The target was dynein light chain roadblock from Euplotidae: MNKIEETWNRINTHKGVEGIIIIDSMGSAIKTTMDQNKTIEYGSLVNQFCEKAILCIKSLHEEEEIVFIRIRSQNKNEIMIAPTEDYTLIVVQNPSEEAS

The starting design was a 90-residue minibinder: SNWSDDAEEEILFILELIEFAMPRDPKFPPPIRFNYDGDDDDDDDEELRIFVKELFRIFGGDDGDDFNFEIYIEVGDFDEIKEALLKALQ

The site wrapped around both sides of the target's sheet. The binder's first helix lay across target I4, I11, F68 and L89, and its second helix met target Y42, L45, F49 and I79. Between them, the binder's second strand paired with the target strand running from E65 to R72.

Every structure and binding effect here was computed, not measured. Each round mutated the parent, the best design so far, and its mutations were kept only if the result beat that parent.

Round 1 made E10→K, L17→M, E19→Q and L55→F. The takeaway: predicted binding deteriorated. K10 turned a like-charge encounter with target D86 into a salt bridge but lost the hydrogen bond to target T84, while neutral Q19 gave up the salt bridge to target R10. M17 still touched target V67, and the larger F55 reached target F49 and I71. The added contacts apparently did not cover the costs.

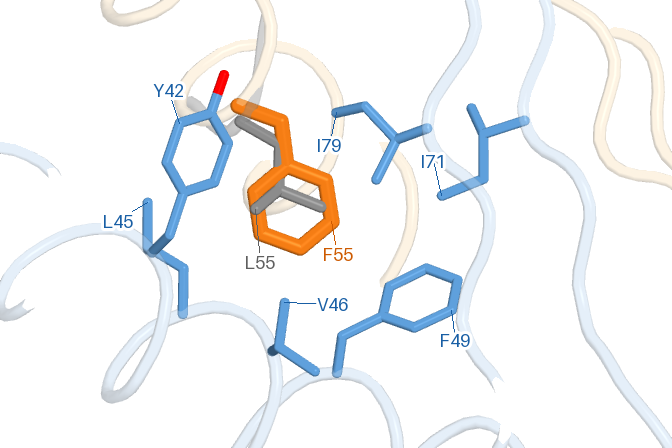
L55→F near target Y42, F49 and I71, with the old side chain gray, the new one orange and target residues blue. These views use one predicted model apiece and draw its polar contacts as dashes; only those that persist from model to model count as bonds in the text.

Round 2 brought L12→H and I73→N, which weakened predicted affinity. H12 added a hydrogen bond to target T7. On the binder's pairing strand, I73 had nestled among target I57, I66 and I69, whereas N73 hydrogen-bonded to target E64. Leaving that hydrophobic cluster without a partner was a plausible cost.

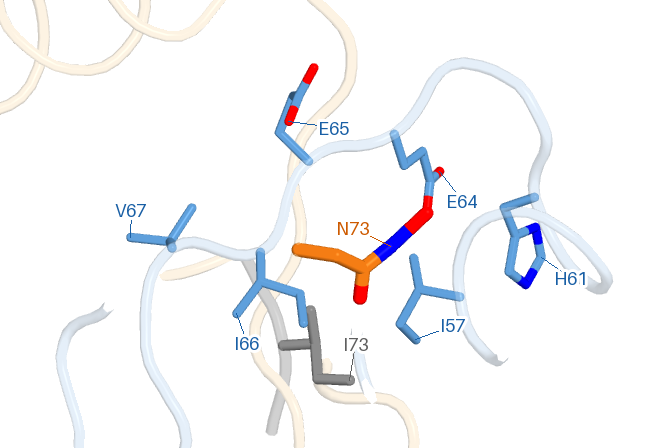
I73→N near target I57, E64 and I66, with the old binder overlaid on the new pose.

After R24→V and L55→V in round 3, modelled affinity was reduced. The loop's hydrogen bond to target R70 survived, since it came from the backbone of binder residue 24. V55 kept target L45 and I79 but lost Y42 and V46, suggesting that valine was too short to span this groove.

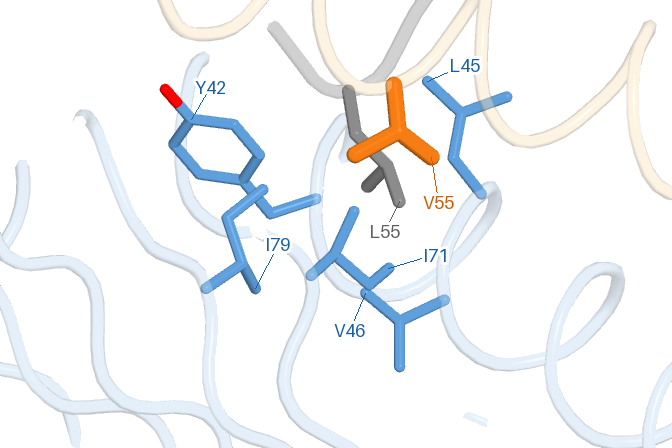
L55→V among target Y42, L45, V46 and I79.

Round 4 combined E8→S, P26→Y, L48→Y and N68→S, and the interface was predicted to bind worse. L48 had fitted against target F49, K52 and A53, but the bulkier tyrosine only grazed F49. S8 mostly let go of target I4, Y26 moved from target R70 to F68, and S68 kept its hydrogen bonds to target Q74 without the packing. The thinner packing may explain the drop.

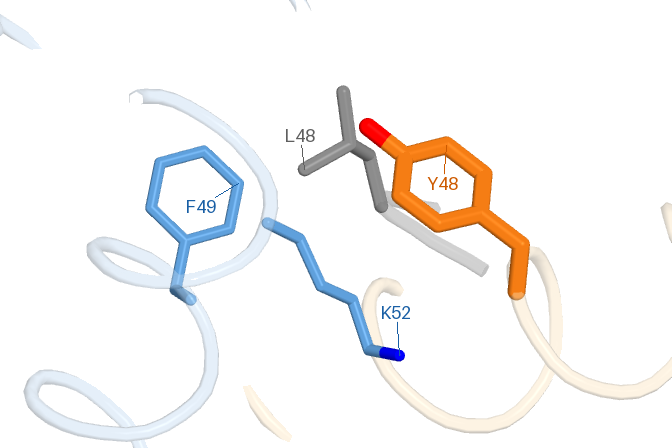
L48→Y beside target F49 and K52, with the old binder overlaid on the new pose.

With D45→E and I81→L in round 5, predicted affinity stayed about level with the parent, so neither was kept. Binder residue 45, in a loop, lost only a faint touch on target C56. In the third helix, leucine covered target V67 as isoleucine had, a conservative exchange.

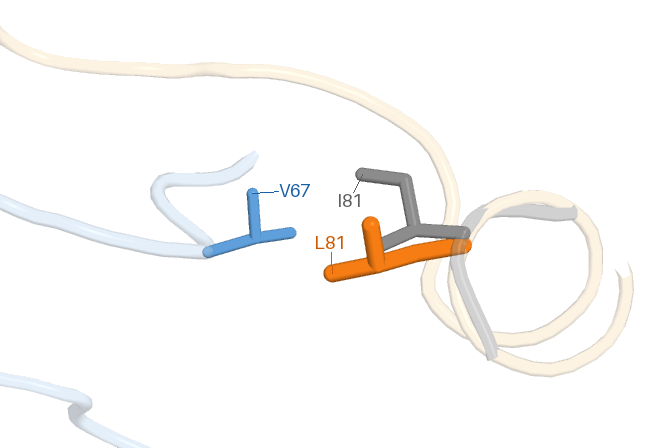
I81→L next to target V67.

Round 6 introduced A21→W, M22→L, L55→V and F56→S. All told, this variant was predicted to bind more weakly. F56 had lain among target I71, S73, N77 and I79, and little serine made no lasting contact there. V55 again lost target Y42, further hollowing out the second helix's face. W21 found no partners beyond alanine's, and L22 traded target Q93 for V17.

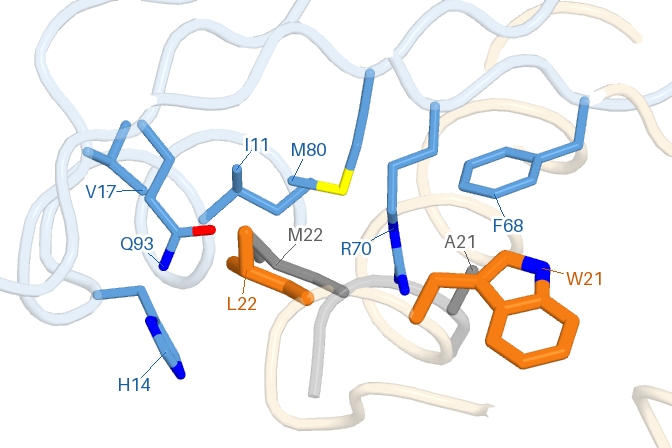
M22→L and A21→W near target I11, H14, V17, F68 and R70.

For round 7's I14→F and G76→L, the verdict was poorer predicted binding. I14 had sat in a nook formed by target A82, T84, Y87, T88 and L89. Phenylalanine kept only T84 and L89, perhaps because its rigid ring fitted less snugly. L76 touched target V67 but lost glycine's backbone pairing with target E65, shortening the shared sheet.

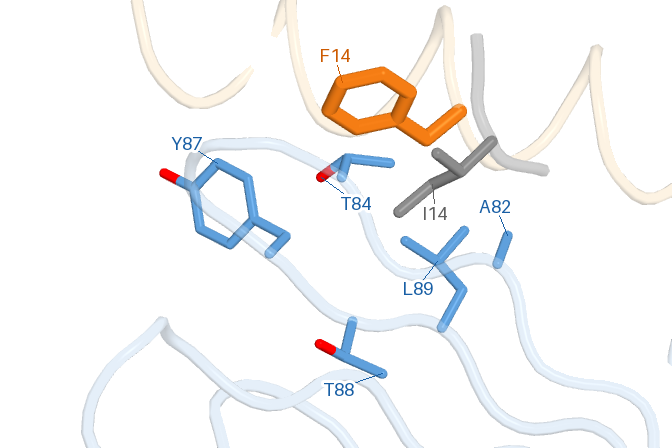
I14→F beside target A82, T84, Y87 and L89.

In round 8, I18→T and F78→R improved predicted affinity. F78 had rested on target E65 and V67. Arginine formed a salt bridge with that glutamate and hydrogen bonds to the backbone of target I66 and P83, a natural match for a polar edge. The smaller T18 kept target F68, L89 and V91 but lost M80 and A82. Arginine looked the likelier contributor, though neither was tested alone. Both entered the new parent.

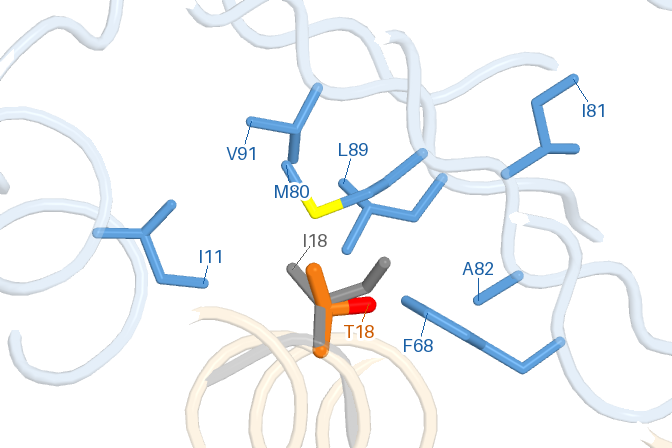
I18→T among target F68, M80, A82, L89 and V91.

Modelled affinity after round 9's E8→V and F56→W was lower. V8 touched target I4 as glutamate had. W56 kept phenylalanine's partners and added target R72 and E78, but the neighboring binder L55 lost its hold on target Y42. The larger ring may have gained its contacts by nudging the helix.

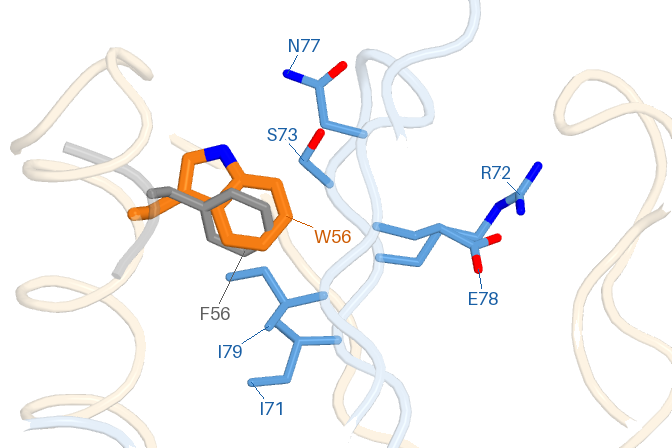
F56→W among target I71, R72, S73, N77, E78 and I79.

Round 10 made E10→S, R24→E, V52→A and I81→T, and the interface was predicted to bind much as before. S10 lost the hydrogen bonds to the target's T84–D86 loop but also escaped the like charge of D86, effects that may have cancelled. E24 lost only a faint touch on target R70. A52 kept target I71 while releasing F49, and T81 still covered target V67. The parent stayed.

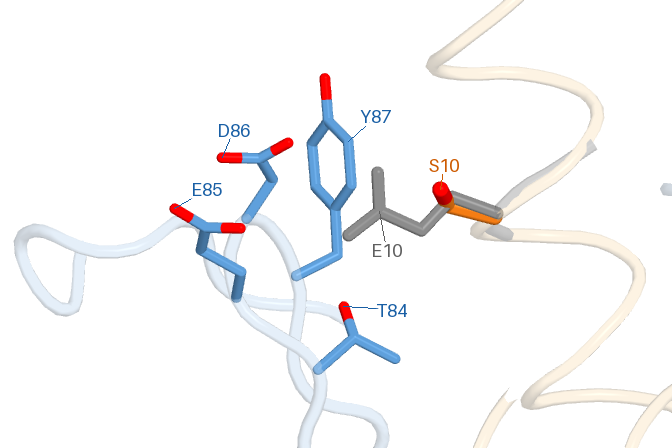
E10→S beside target T84, E85, D86 and Y87.

With F13→W and R57→Y in round 11, predicted affinity fell below the parent's. Either ring at binder position 13 merely brushed target V67 and T84. R57, on the second helix, had formed a salt bridge with target E41, and uncharged tyrosine made no steady contact in its place. That loss was the more visible explanation.

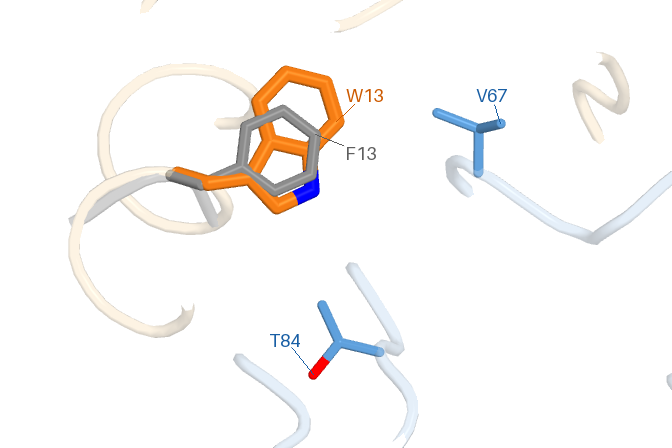
F13→W near target V67 and T84.

Round 12 combined I11→L, P26→M, D44→L and E74→Y. Altogether, the variant was predicted to bind more strongly. L11 added target I22 to I4 and Y87. M26 and Y74 both settled on target F68, giving its ring hydrophobic company from a loop and the pairing strand. L44 kept target C56 and gave up a salt bridge to target K52, which binder D45 took over. The extra nonpolar packing probably helped, and all four mutations were carried forward.

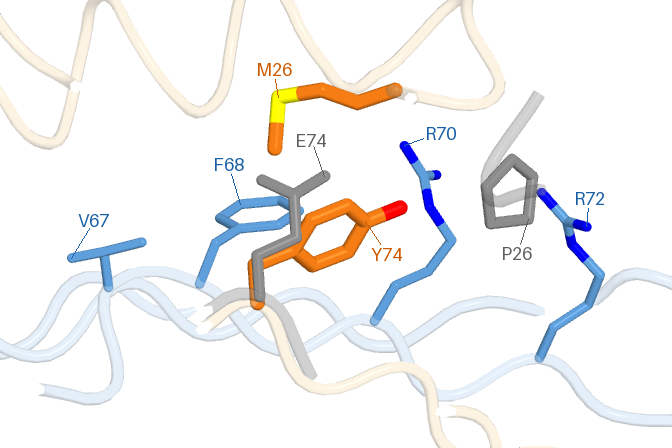
E74→Y and P26→M near target V67, F68 and R70.

The takeaway from round 13, I58→V with F59→A, was that predicted binding held about steady. V58 still met target E41 and Y42. A59 lost the ring's packing on target Y42 and V92 but made a backbone hydrogen bond to Y42. This end of the second helix seemed to need little bulk, and the parent was unchanged.

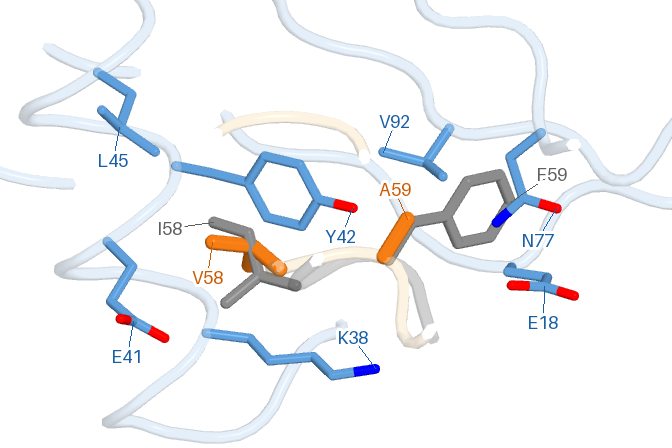
F59→A and I58→V near target E41, Y42 and V92.

Round 14's M22→Y and F51→S weakened predicted affinity. Y22 lost methionine's contact with target I11, though it gained V17, Q93 and a hydrogen bond to the backbone of target K15. F51 had covered target L45, Q48 and F49, whereas serine reached only F49. Uncovering that largely hydrophobic helix surface may have outweighed tyrosine's gains.

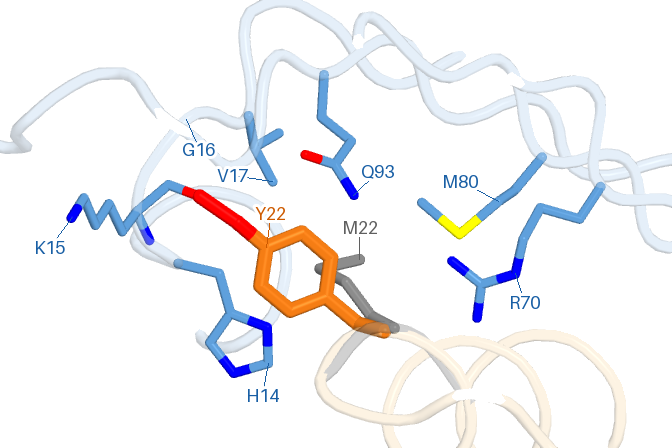
M22→Y among target H14, K15, V17, M80 and Q93.

After V52→A and F56→L in round 15, modelled affinity was essentially unchanged, and the parent stood. A52 still touched target F49 and I71. L56 lost target N77 but held I71, S73 and I79. Set beside the serine and tryptophan variants, this suggested that binder position 56 suited a medium to large hydrophobe, aromatic or not.

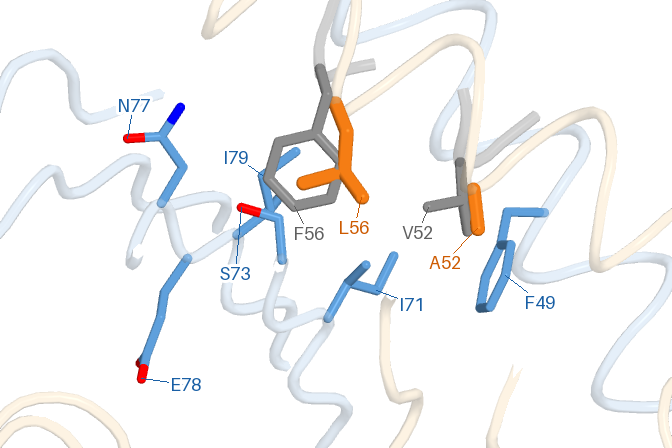
F56→L and V52→A near target F49, I71, S73 and I79.

With E19→Q and V52→S in round 16, the interface was predicted to bind worse. Q19 replaced the salt bridge to target R10 with a neutral hydrogen bond. S52 lost target F49 and placed a hydroxyl by target I71. Since alanine had been tolerated there, polarity seemed a likelier problem than size, but the lost charge pair could equally have been responsible.

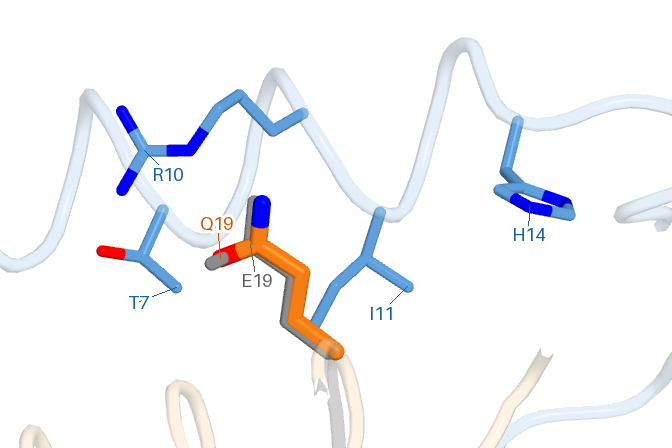
E19→Q beside target R10 and I11.

Round 17 made L17→E and I71→Q, and predicted affinity fell far below the parent's. The binder's I71 had packed against target F49 and the target's own I71, which glutamine scarcely touched. E17 stayed against target F68, but now with a charge. Both mutations put polar groups on greasy surfaces, likely explaining the steep drop, and the binder's 24–26 loop also lost contacts.

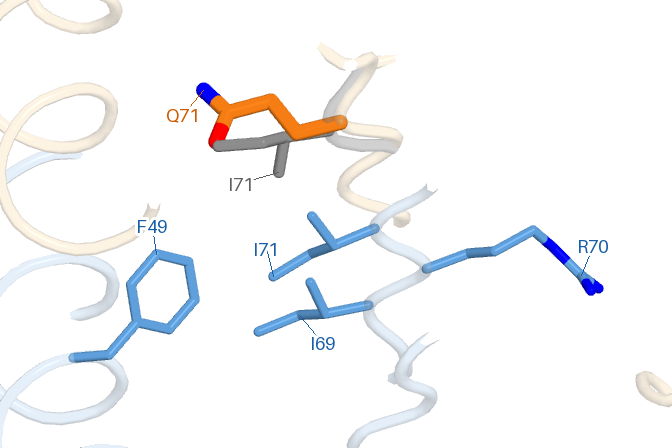
Binder I71→Q near target F49, I69, R70 and I71.

Round 18 introduced F59→E and Y72→W. On balance, this variant was predicted to bind more strongly. E59 gave up target V92 but formed a salt bridge with target K38 and a hydrogen bond to target Y42, despite the nearby like charge of target E18. W72 preserved the strand pairing and extended its packing from target R70 to R72, as suits a broad ring beside arginines. Either could have helped, and both passed into the new parent.

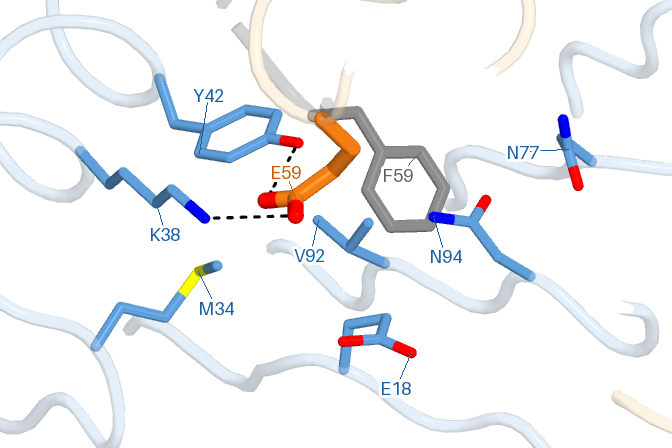
F59→E among target E18, K38, Y42 and V92.

For E16→V, I32→P, L55→N and W72→F in round 19, the upshot was a large loss in predicted binding. Polar N55 kept target L45 but lost Y42 and I79, and P32 abandoned target H61. V16 remained marginal to target T7, and F72 kept tryptophan's partners. Asparagine in a hydrophobic groove was one suspect, as was proline, which can disrupt a strand such as the binder's first.

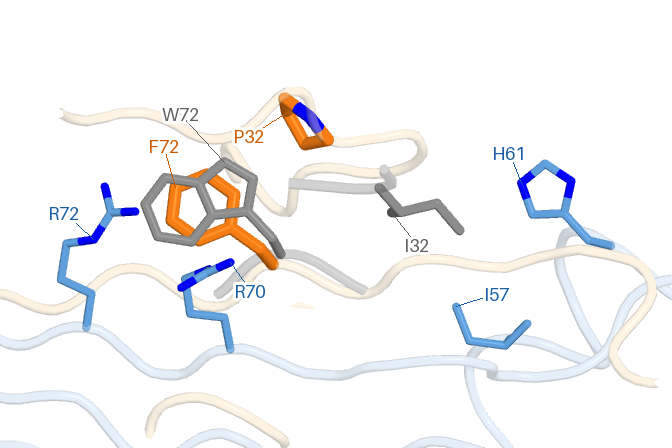
W72→F and I32→P near target H61, R70 and R72.

The best design came from round 18 and carried I11→L, I18→T, P26→M, D44→L, F59→E, Y72→W, E74→Y and F78→R. It was predicted to bind far better than the start, with a confidently modelled interface: SNWSDDAEEELLFILELTEFAMPRDMKFPPPIRFNYDGDDDDDLDEELRIFVKELFRIEGGDDGDDFNFEIWIYVGDRDEIKEALLKALQ

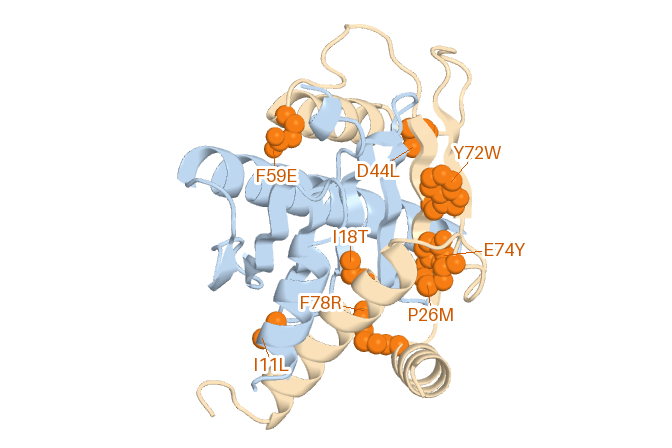
The final complex, with the target pale blue, the binder pale orange and side chains that differ from the start as orange spheres.

What this target wanted, according to the predictions, was a paired strand flanked by well-fitted hydrophobic packing, although mutations always came in groups and single-position lessons remain inferences. On the binder's strand, the predictions favored intact backbone pairing through G76, isoleucines at 71 and 73 facing the target's nonpolar core, and aromatics at 72 and 74 over target R70, R72 and F68. On its helices, they favored aliphatic side chains at 11, 14, 17 and 48, phenylalanine at 51, a small nonpolar residue at 52, and phenylalanine or leucine at 56. Every variant that replaced binder L55 fared worse.

Around the rim, the predictions favored complementary charges: binder E19 with target R10, binder E59 with target K38, and binder R78 with target E65, with binder R57 also worth keeping. Binder positions 58 and 81 tolerated modest changes. The things to avoid were polar side chains at binder positions 17, 55, 71 and 73, shrinking 51 or 56 to serine, and forcing large rings into snug spots such as 14 and 48.